User: The target is Inclusion body protein, with this sequence: MSRVTDILVSIDTETILKNYPNVSKNPAAPTLIDVNHVYMVTNQNNVVSGQAGGELNLKAQVGDLIRWRETSLSQSFETAVVFYKFVGGQGNDLISTPTPRKAVACVAVPNTSNPSVPSCQKVDNYYWSSETLACGSVTYHFNFLIVDRSCQIVACCSWDPFITISN

The starting design is a 77-residue helical minibinder: DNYNEKDIKYLEEYVETEVDKMAKETGSEEIEKSKEIAKKLLAKAKRSSGKEREEHIEDAVNAIFEARREYRKLKRQ

In silico complex, binder last:
């Protein structure tokens, strides 16, 4: 079983929409947002630098499975975030092509009559994954959509973090 | 498709303002090189269409992000 390295990517969509009133709605030409709108969180043992920031340099080992899962700070109520394209920079050959995946997850939720006794919901869980193939430094950018309550695209954006792969 | 032309103009303005500021603030030849590459690619995108245009835009965005990464690296030191 491959070692898994998870990244939760939380995006401040409300501030993006305020700061970028002319944000792109064209997936081919995303608006380049400041990294201070993105919070990338991983296990503390998987950090080279930039934990909880938009410049996370992920610490990975050869043979790892990296998983990215995106969400908005509004928890997908007012707006949601959807990754739609990974673009490799330096070291793109050091990882497999990241691809979107779907898996059923059992999500624990509080029981409304007794919150200390949770129940489980089966939900489709969507993420992007990639395998690390060799040691080195990887740069990349992710393109994401911001969608509103009606699932209408209101923004196409991009930002650029890092991966460092070792033995 | 009018969205691509408007969005190319946004990237050109980003290069001439934000990337130019990064280059001037740091004096970095690496950032200046990335700026010139992005300018050339955006010019090519304006005179192309379809998949070719999208590829030029993607390559220009890559060049812009190389400049941003170099800028952030220099600011950390």
């Amino acid at each position: 079983m491959s070692r898994v390295t998870d990244i939760l990517v939380s995006i401040d969509t409300e501030t993006i929409l305020k700061n970028y009133p002319n944000v792109s709605k064209n997936p081919a030409a995303p608006t380049l947002i400041d990294v201070n709108h993105v919070y990338m969180v991983t296990n503390q043992n998987n950090v080279v630098s930039g934990q909880a920031g938009g410049e996370l340099n992920l610490k990975a080992q050869v043979g790892d499975l990296i998983r990215w899962r995106e969400t908005s700070l509004s928890q997908s109520f007012e707006t949601a975030v959807v990754f739609y394209k990974f673009v490799g920079g330096q070291g793109n050959d050091l990882i497999s092509t990241p691809t979107p995946r779907k898996a059923v997850a059992c999500v624990a939720v509080p029981n409304t009559s007794n919150p200390s006794v949770p129940s489980c919901q089966k939900v489709d869980n969507y993420y992007w994954s990639s395998e690390t193939l060799a040691c080195g430094s990887v740069t990349y950018h992710f393109n994401f959509l911001i969608v509103d309550r009606s699932c209408q695209i209101v923004a196409c954006c991009s930002w650029d973090p890092f991966i460092t792969i070792s033995n | 498709d009018n969205y691509n032309e408007k969005d190319i103009k946004y990237l050109e303005e980003y290069v001439e303002t934000e990337v130019d500021k990064m280059a001037k603030e740091t004096g970095s030849e690496e950032i200046e090189k990335s700026k010139e590459i992005a300018k050339k690619l955006l010019a090519k995108a304006k005179r192309s269409s379809g998949k070719e245009r999208e590829e030029h835009i993607e390559d220009a965005v890559n060049a812009i992000f190389e400049a941003r990464r170099e800028y952030r690296k220099l600011k950390r030191q």

What site does it cover?

Advisor: It covers strands bearing target K85, V87, T139 and H141, and loops bearing N26, A29, L32 and the acidic E55 and D160. Binder helix 1 lies along the loop from N26 to L32, while helix 3 crosses the strands. All structures and binding changes here are computed, and none is confirmed by measurement.

User: Is the first step, N62D, better, worse or a tie?

Advisor: Worse, by prediction. Binder N62 on helix 3 hydrogen-bonds to target H141, whereas aspartate only grazes H141 and V87. Binder R69 also loses its salt bridge to target D160, so the added charge may disturb its neighbours. N62 stays.

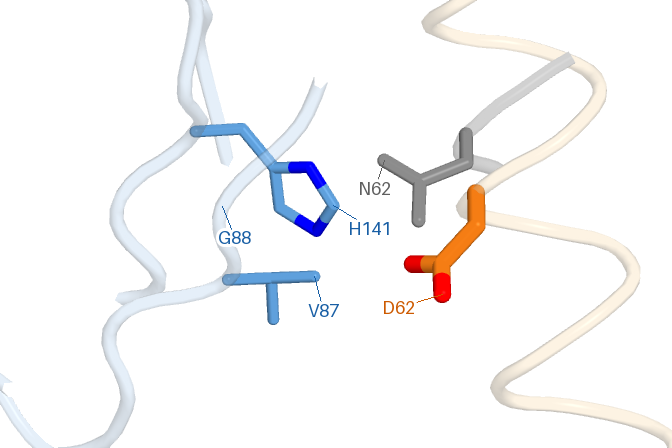
N62D beside target V87, G88 and H141, with the old side chain gray, the new one orange and target residues blue. The close-ups each come from a single predicted structure, whose polar contacts are dashed; the discussion ignores those that don't recur across predictions.

User: Is R76Q an improvement on the best design so far?

Advisor: No, it is predicted to be roughly equal and is not kept. Binder R76, at the end of helix 3, forms a salt bridge with target E55. Glutamine makes no lasting contact, suggesting that this bridge adds little.

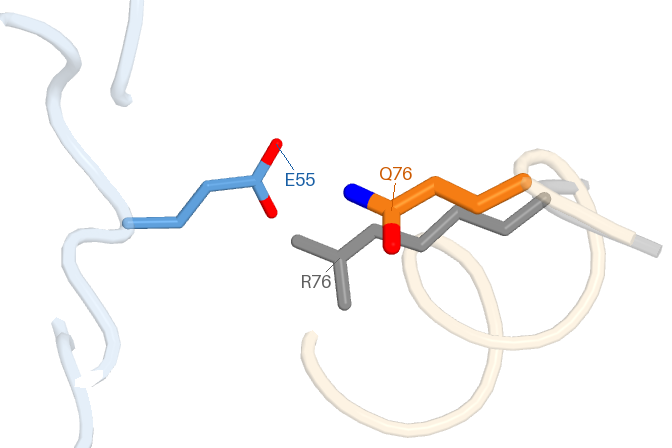
R76Q beside target E55.

User: Does the binder attach better after R68E?

Advisor: No, it is predicted to attach far less well, so R68 stays. This helix 3 arginine hydrogen-bonds to the backbone of target I33 and pairs with D160. The variant cannot be placed reliably, so repulsion between glutamate and D160 is only an inference.

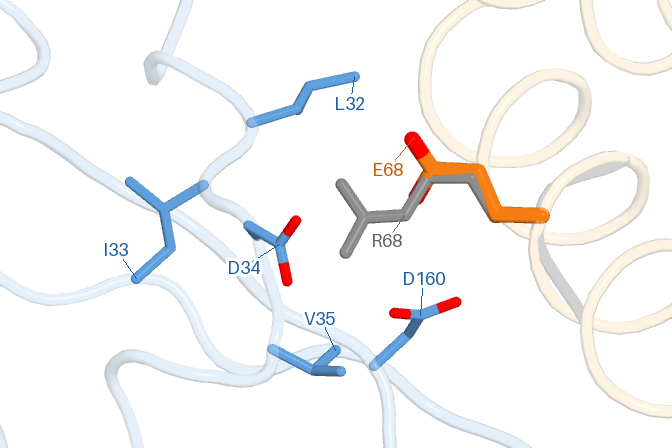
R68E laid onto the earlier design's pose, near target L32, I33 and D160.

User: Quick check on L11F: gain, loss or wash?

Advisor: A predicted gain. On helix 1, leucine rests against target L32, while phenylalanine reaches both L32 and A29. The larger ring probably covers this nonpolar patch more fully. L11F is carried forward.

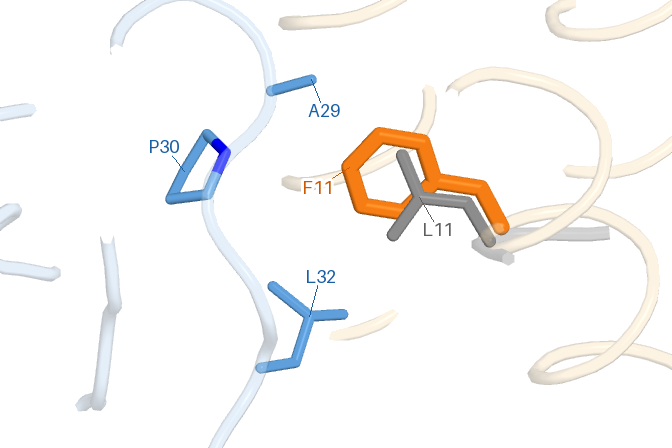
L11F beside target A29, P30 and L32.

User: What does R69E do to binding?

Advisor: Predicted binding becomes far weaker, and R69 stays. From helix 3, it hydrogen-bonds to target T139, lies against F162 and forms a salt bridge with D160. No dependable pose emerges with glutamate, which plausibly turns attraction to D160 into repulsion.

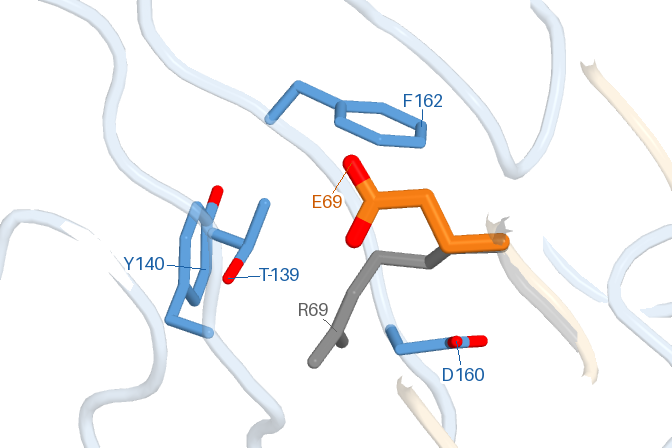
R69E laid onto the earlier design's pose, near target T139, D160 and F162.

User: How would you tag E58R: better, worse or tie?

Advisor: A predicted tie, so E58 stays. This helix 3 glutamate pairs with target K85 and touches V87. Arginine keeps only the V87 contact, so the salt bridge appears dispensable.

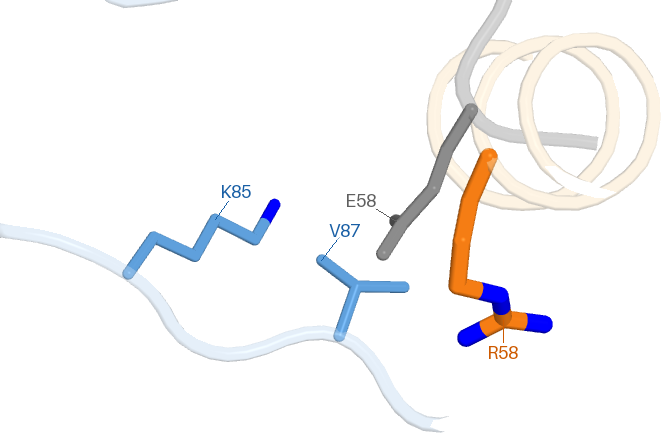
E58R beside target K85 and V87.

User: Does R76Y improve on the best design so far?

Advisor: No, computed binding is roughly equal, and the mutation is dropped. Tyrosine gives up the bridge to target E55 and finds no stable partner. As with glutamine, the end of the helix seems tolerant.

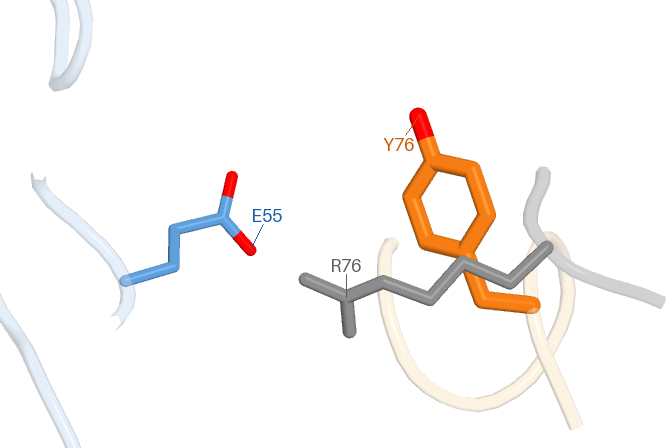
R76Y beside target E55.

User: Does the binder hold on better with Y14F?

Advisor: No, it is predicted to hold less well, so Y14 stays on helix 1. The mutation removes only a hydroxyl, and both rings sit against target L32. The contacts do not explain the loss.

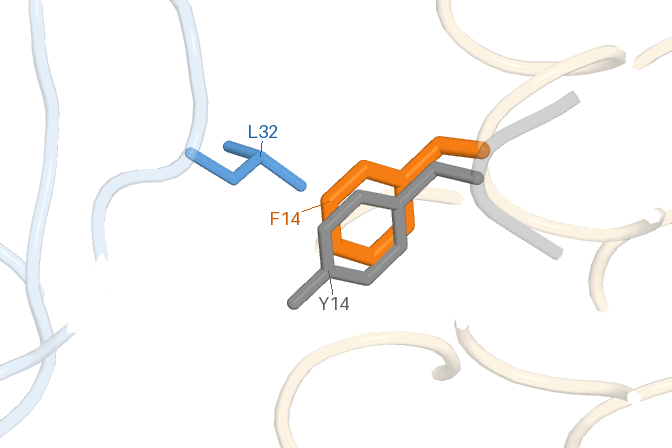
Y14F beside target L32.

User: Is R72E a gain, a loss or a wash?

Advisor: A predicted loss. Binder R72 on helix 3 forms salt bridges with target E55 and D160 and hydrogen-bonds to the D160 backbone. Glutamate loses these and puts negative charge near E55, probably repelling it. R72 stays.

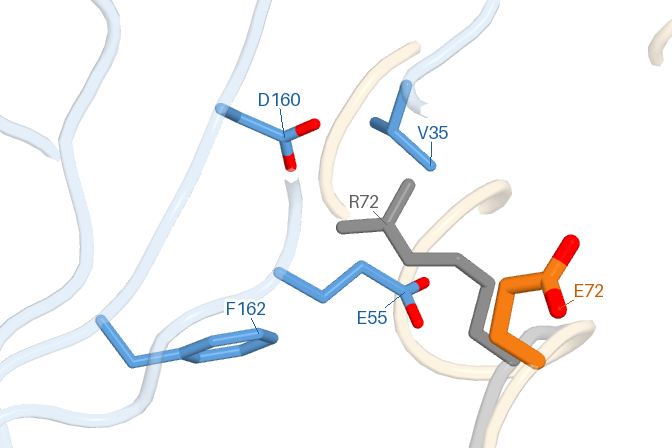
R72E beside target V35, E55 and D160.

User: What consequence does Y3E have?

Advisor: Predicted binding becomes far stronger, and Y3E joins L11F. On helix 1, tyrosine touches target A28 and A29 and hydrogen-bonds to the A28 backbone, while glutamate has no persistent contact. Elsewhere, binder E54 now meets target A28, binder V61 meets target L32, and binder E66 hydrogen-bonds to target Q90. Removing the ring may let the binder settle more favorably.

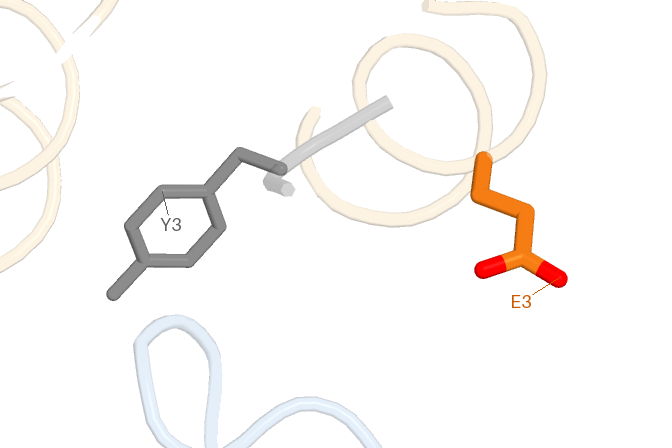
Y3E with the old binder laid onto the new pose and no target residue close enough to draw.

User: Is F65G better, worse or a tie?

Advisor: Far worse, by prediction. Binder F65 on helix 3 nestles among target L32, H141, S158, W159 and D160, whereas glycine merely brushes H141 and D160. Nearby contacts rearrange without compensating. Glycine probably leaves a cavity and may also loosen the helix, so F65 stays.

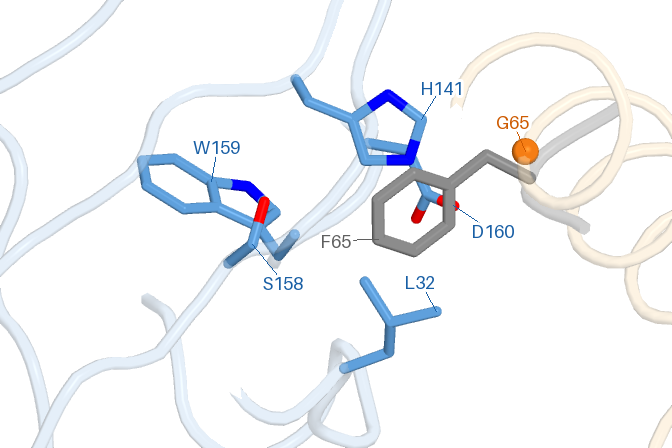
F65G among target L32, H141, S158, W159 and D160.

User: Is R72Y an improvement on the best design so far?

Advisor: No, it is a predicted step backward and is dropped. Tyrosine lies against target V35 and E55 but loses arginine's salt bridges and backbone hydrogen bond. Packing apparently cannot replace them at this acidic patch.

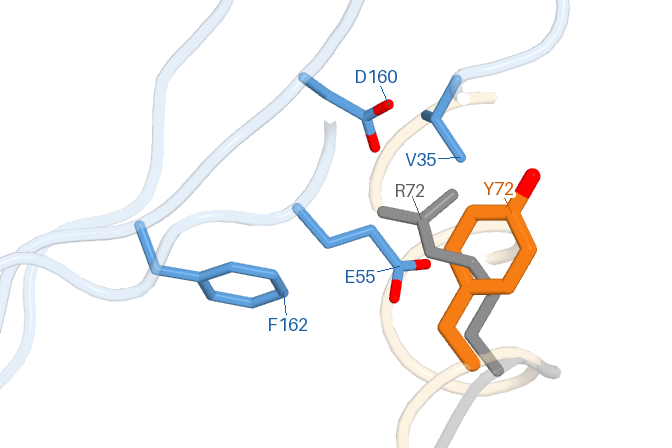
R72Y beside target V35, E55 and D160.

User: Does the binder attach better after R72M?

Advisor: No, it is predicted to attach less well, and R72 stays. Methionine is long and flexible but uncharged, and it hardly reaches target E55 while losing the bonds to D160. Length alone seems insufficient.

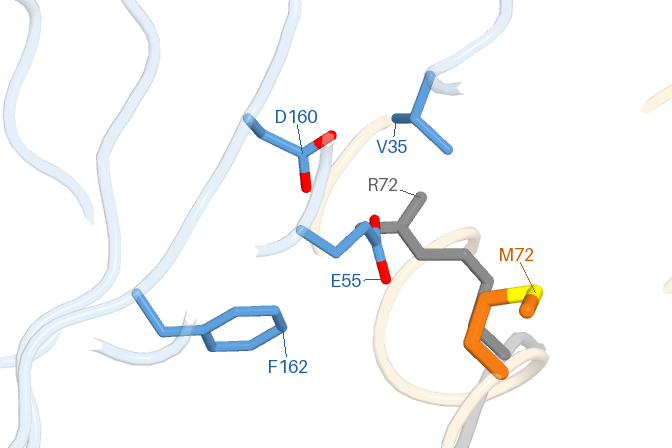
R72M beside target V35, E55 and D160.

User: And R72E, now on the Y3E/L11F design: gain, loss or wash?

Advisor: A large predicted loss, so R72 stays. Arginine's links to target E55 and D160 are removed, and this time the variant has no trustworthy placement. Every replacement tried here fits a need for positive charge and hydrogen-bond donors.

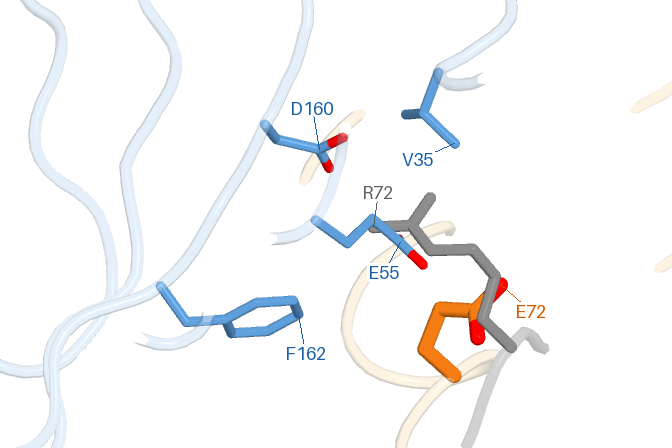
R72E beside target V35, E55, D160 and F162.

User: How does D7A affect binding?

Advisor: Predicted binding becomes stronger, and D7A is carried forward. On helix 1, aspartate hydrogen-bonds to target N26 and touches A29, while alanine fits against A28 and A29. Binder E3 now makes a backbone hydrogen bond with target N26, although binder Y10 loses its hold on target T31 and L32. A small, helix-favoring side chain may suit this loop better.

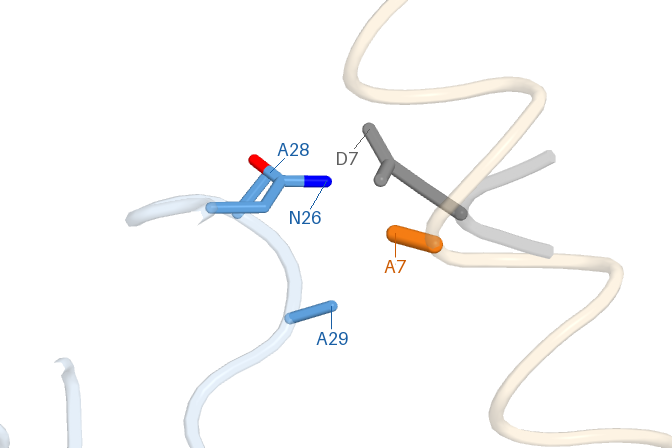
D7A with the old binder laid onto the new pose, near target N26, A28 and A29.

User: Which tag fits Y10L: better, worse or tie?

Advisor: A predicted tie, so Y10 stays. By now this helix 1 tyrosine only skims target A29 and P30, and leucine skims A29, so there seems to be little contact to lose.

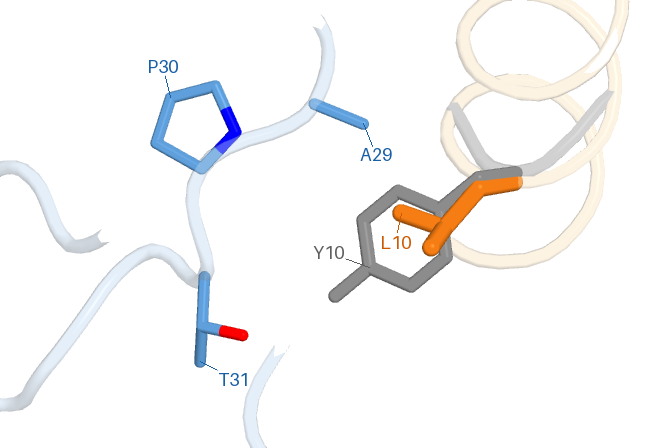
Y10L beside target A29, P30 and T31.

User: Which design is best overall?

Advisor: Y3E/D7A/L11F, which is predicted to bind far better than the start and has a confidently modelled interface. Its sequence is: DNENEKAIKYFEEYVETEVDKMAKETGSEEIEKSKEIAKKLLAKAKRSSGKEREEHIEDAVNAIFEARREYRKLKRQ

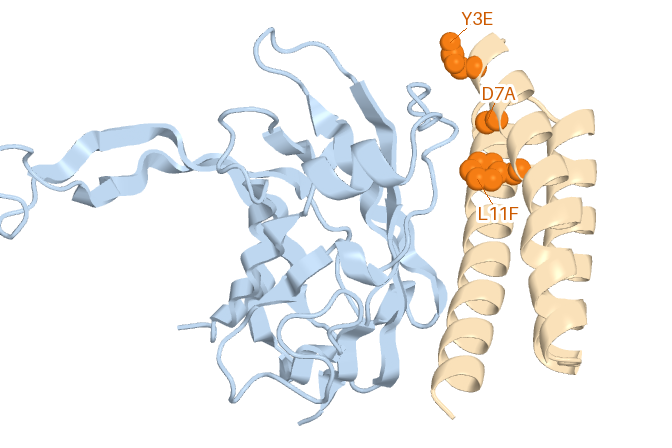
The final complex, with the target pale blue, the binder pale orange and side chains that differ from the start as orange spheres.

User: What does this target want from a binder?

Advisor: On binder helix 3, the predictions favor a bulky nonpolar anchor, F65, between target L32 and H141, with arginines at 68, 69 and 72 facing the acidic patch of target D160 and E55. They also favor neutral N62 as a hydrogen-bond partner for target H141.

On binder helix 1, they favor phenylalanine at 11 and tyrosine at 14 against target L32, a small alanine at 7, and glutamate over tyrosine at 3. Binder positions 10, 58 and 76 tolerate the replacements tried.

They argue against acidic side chains at binder positions 62, 68, 69 and 72, uncharged substitutes for R72, stripping the side chain from F65 and removing the hydroxyl of Y14.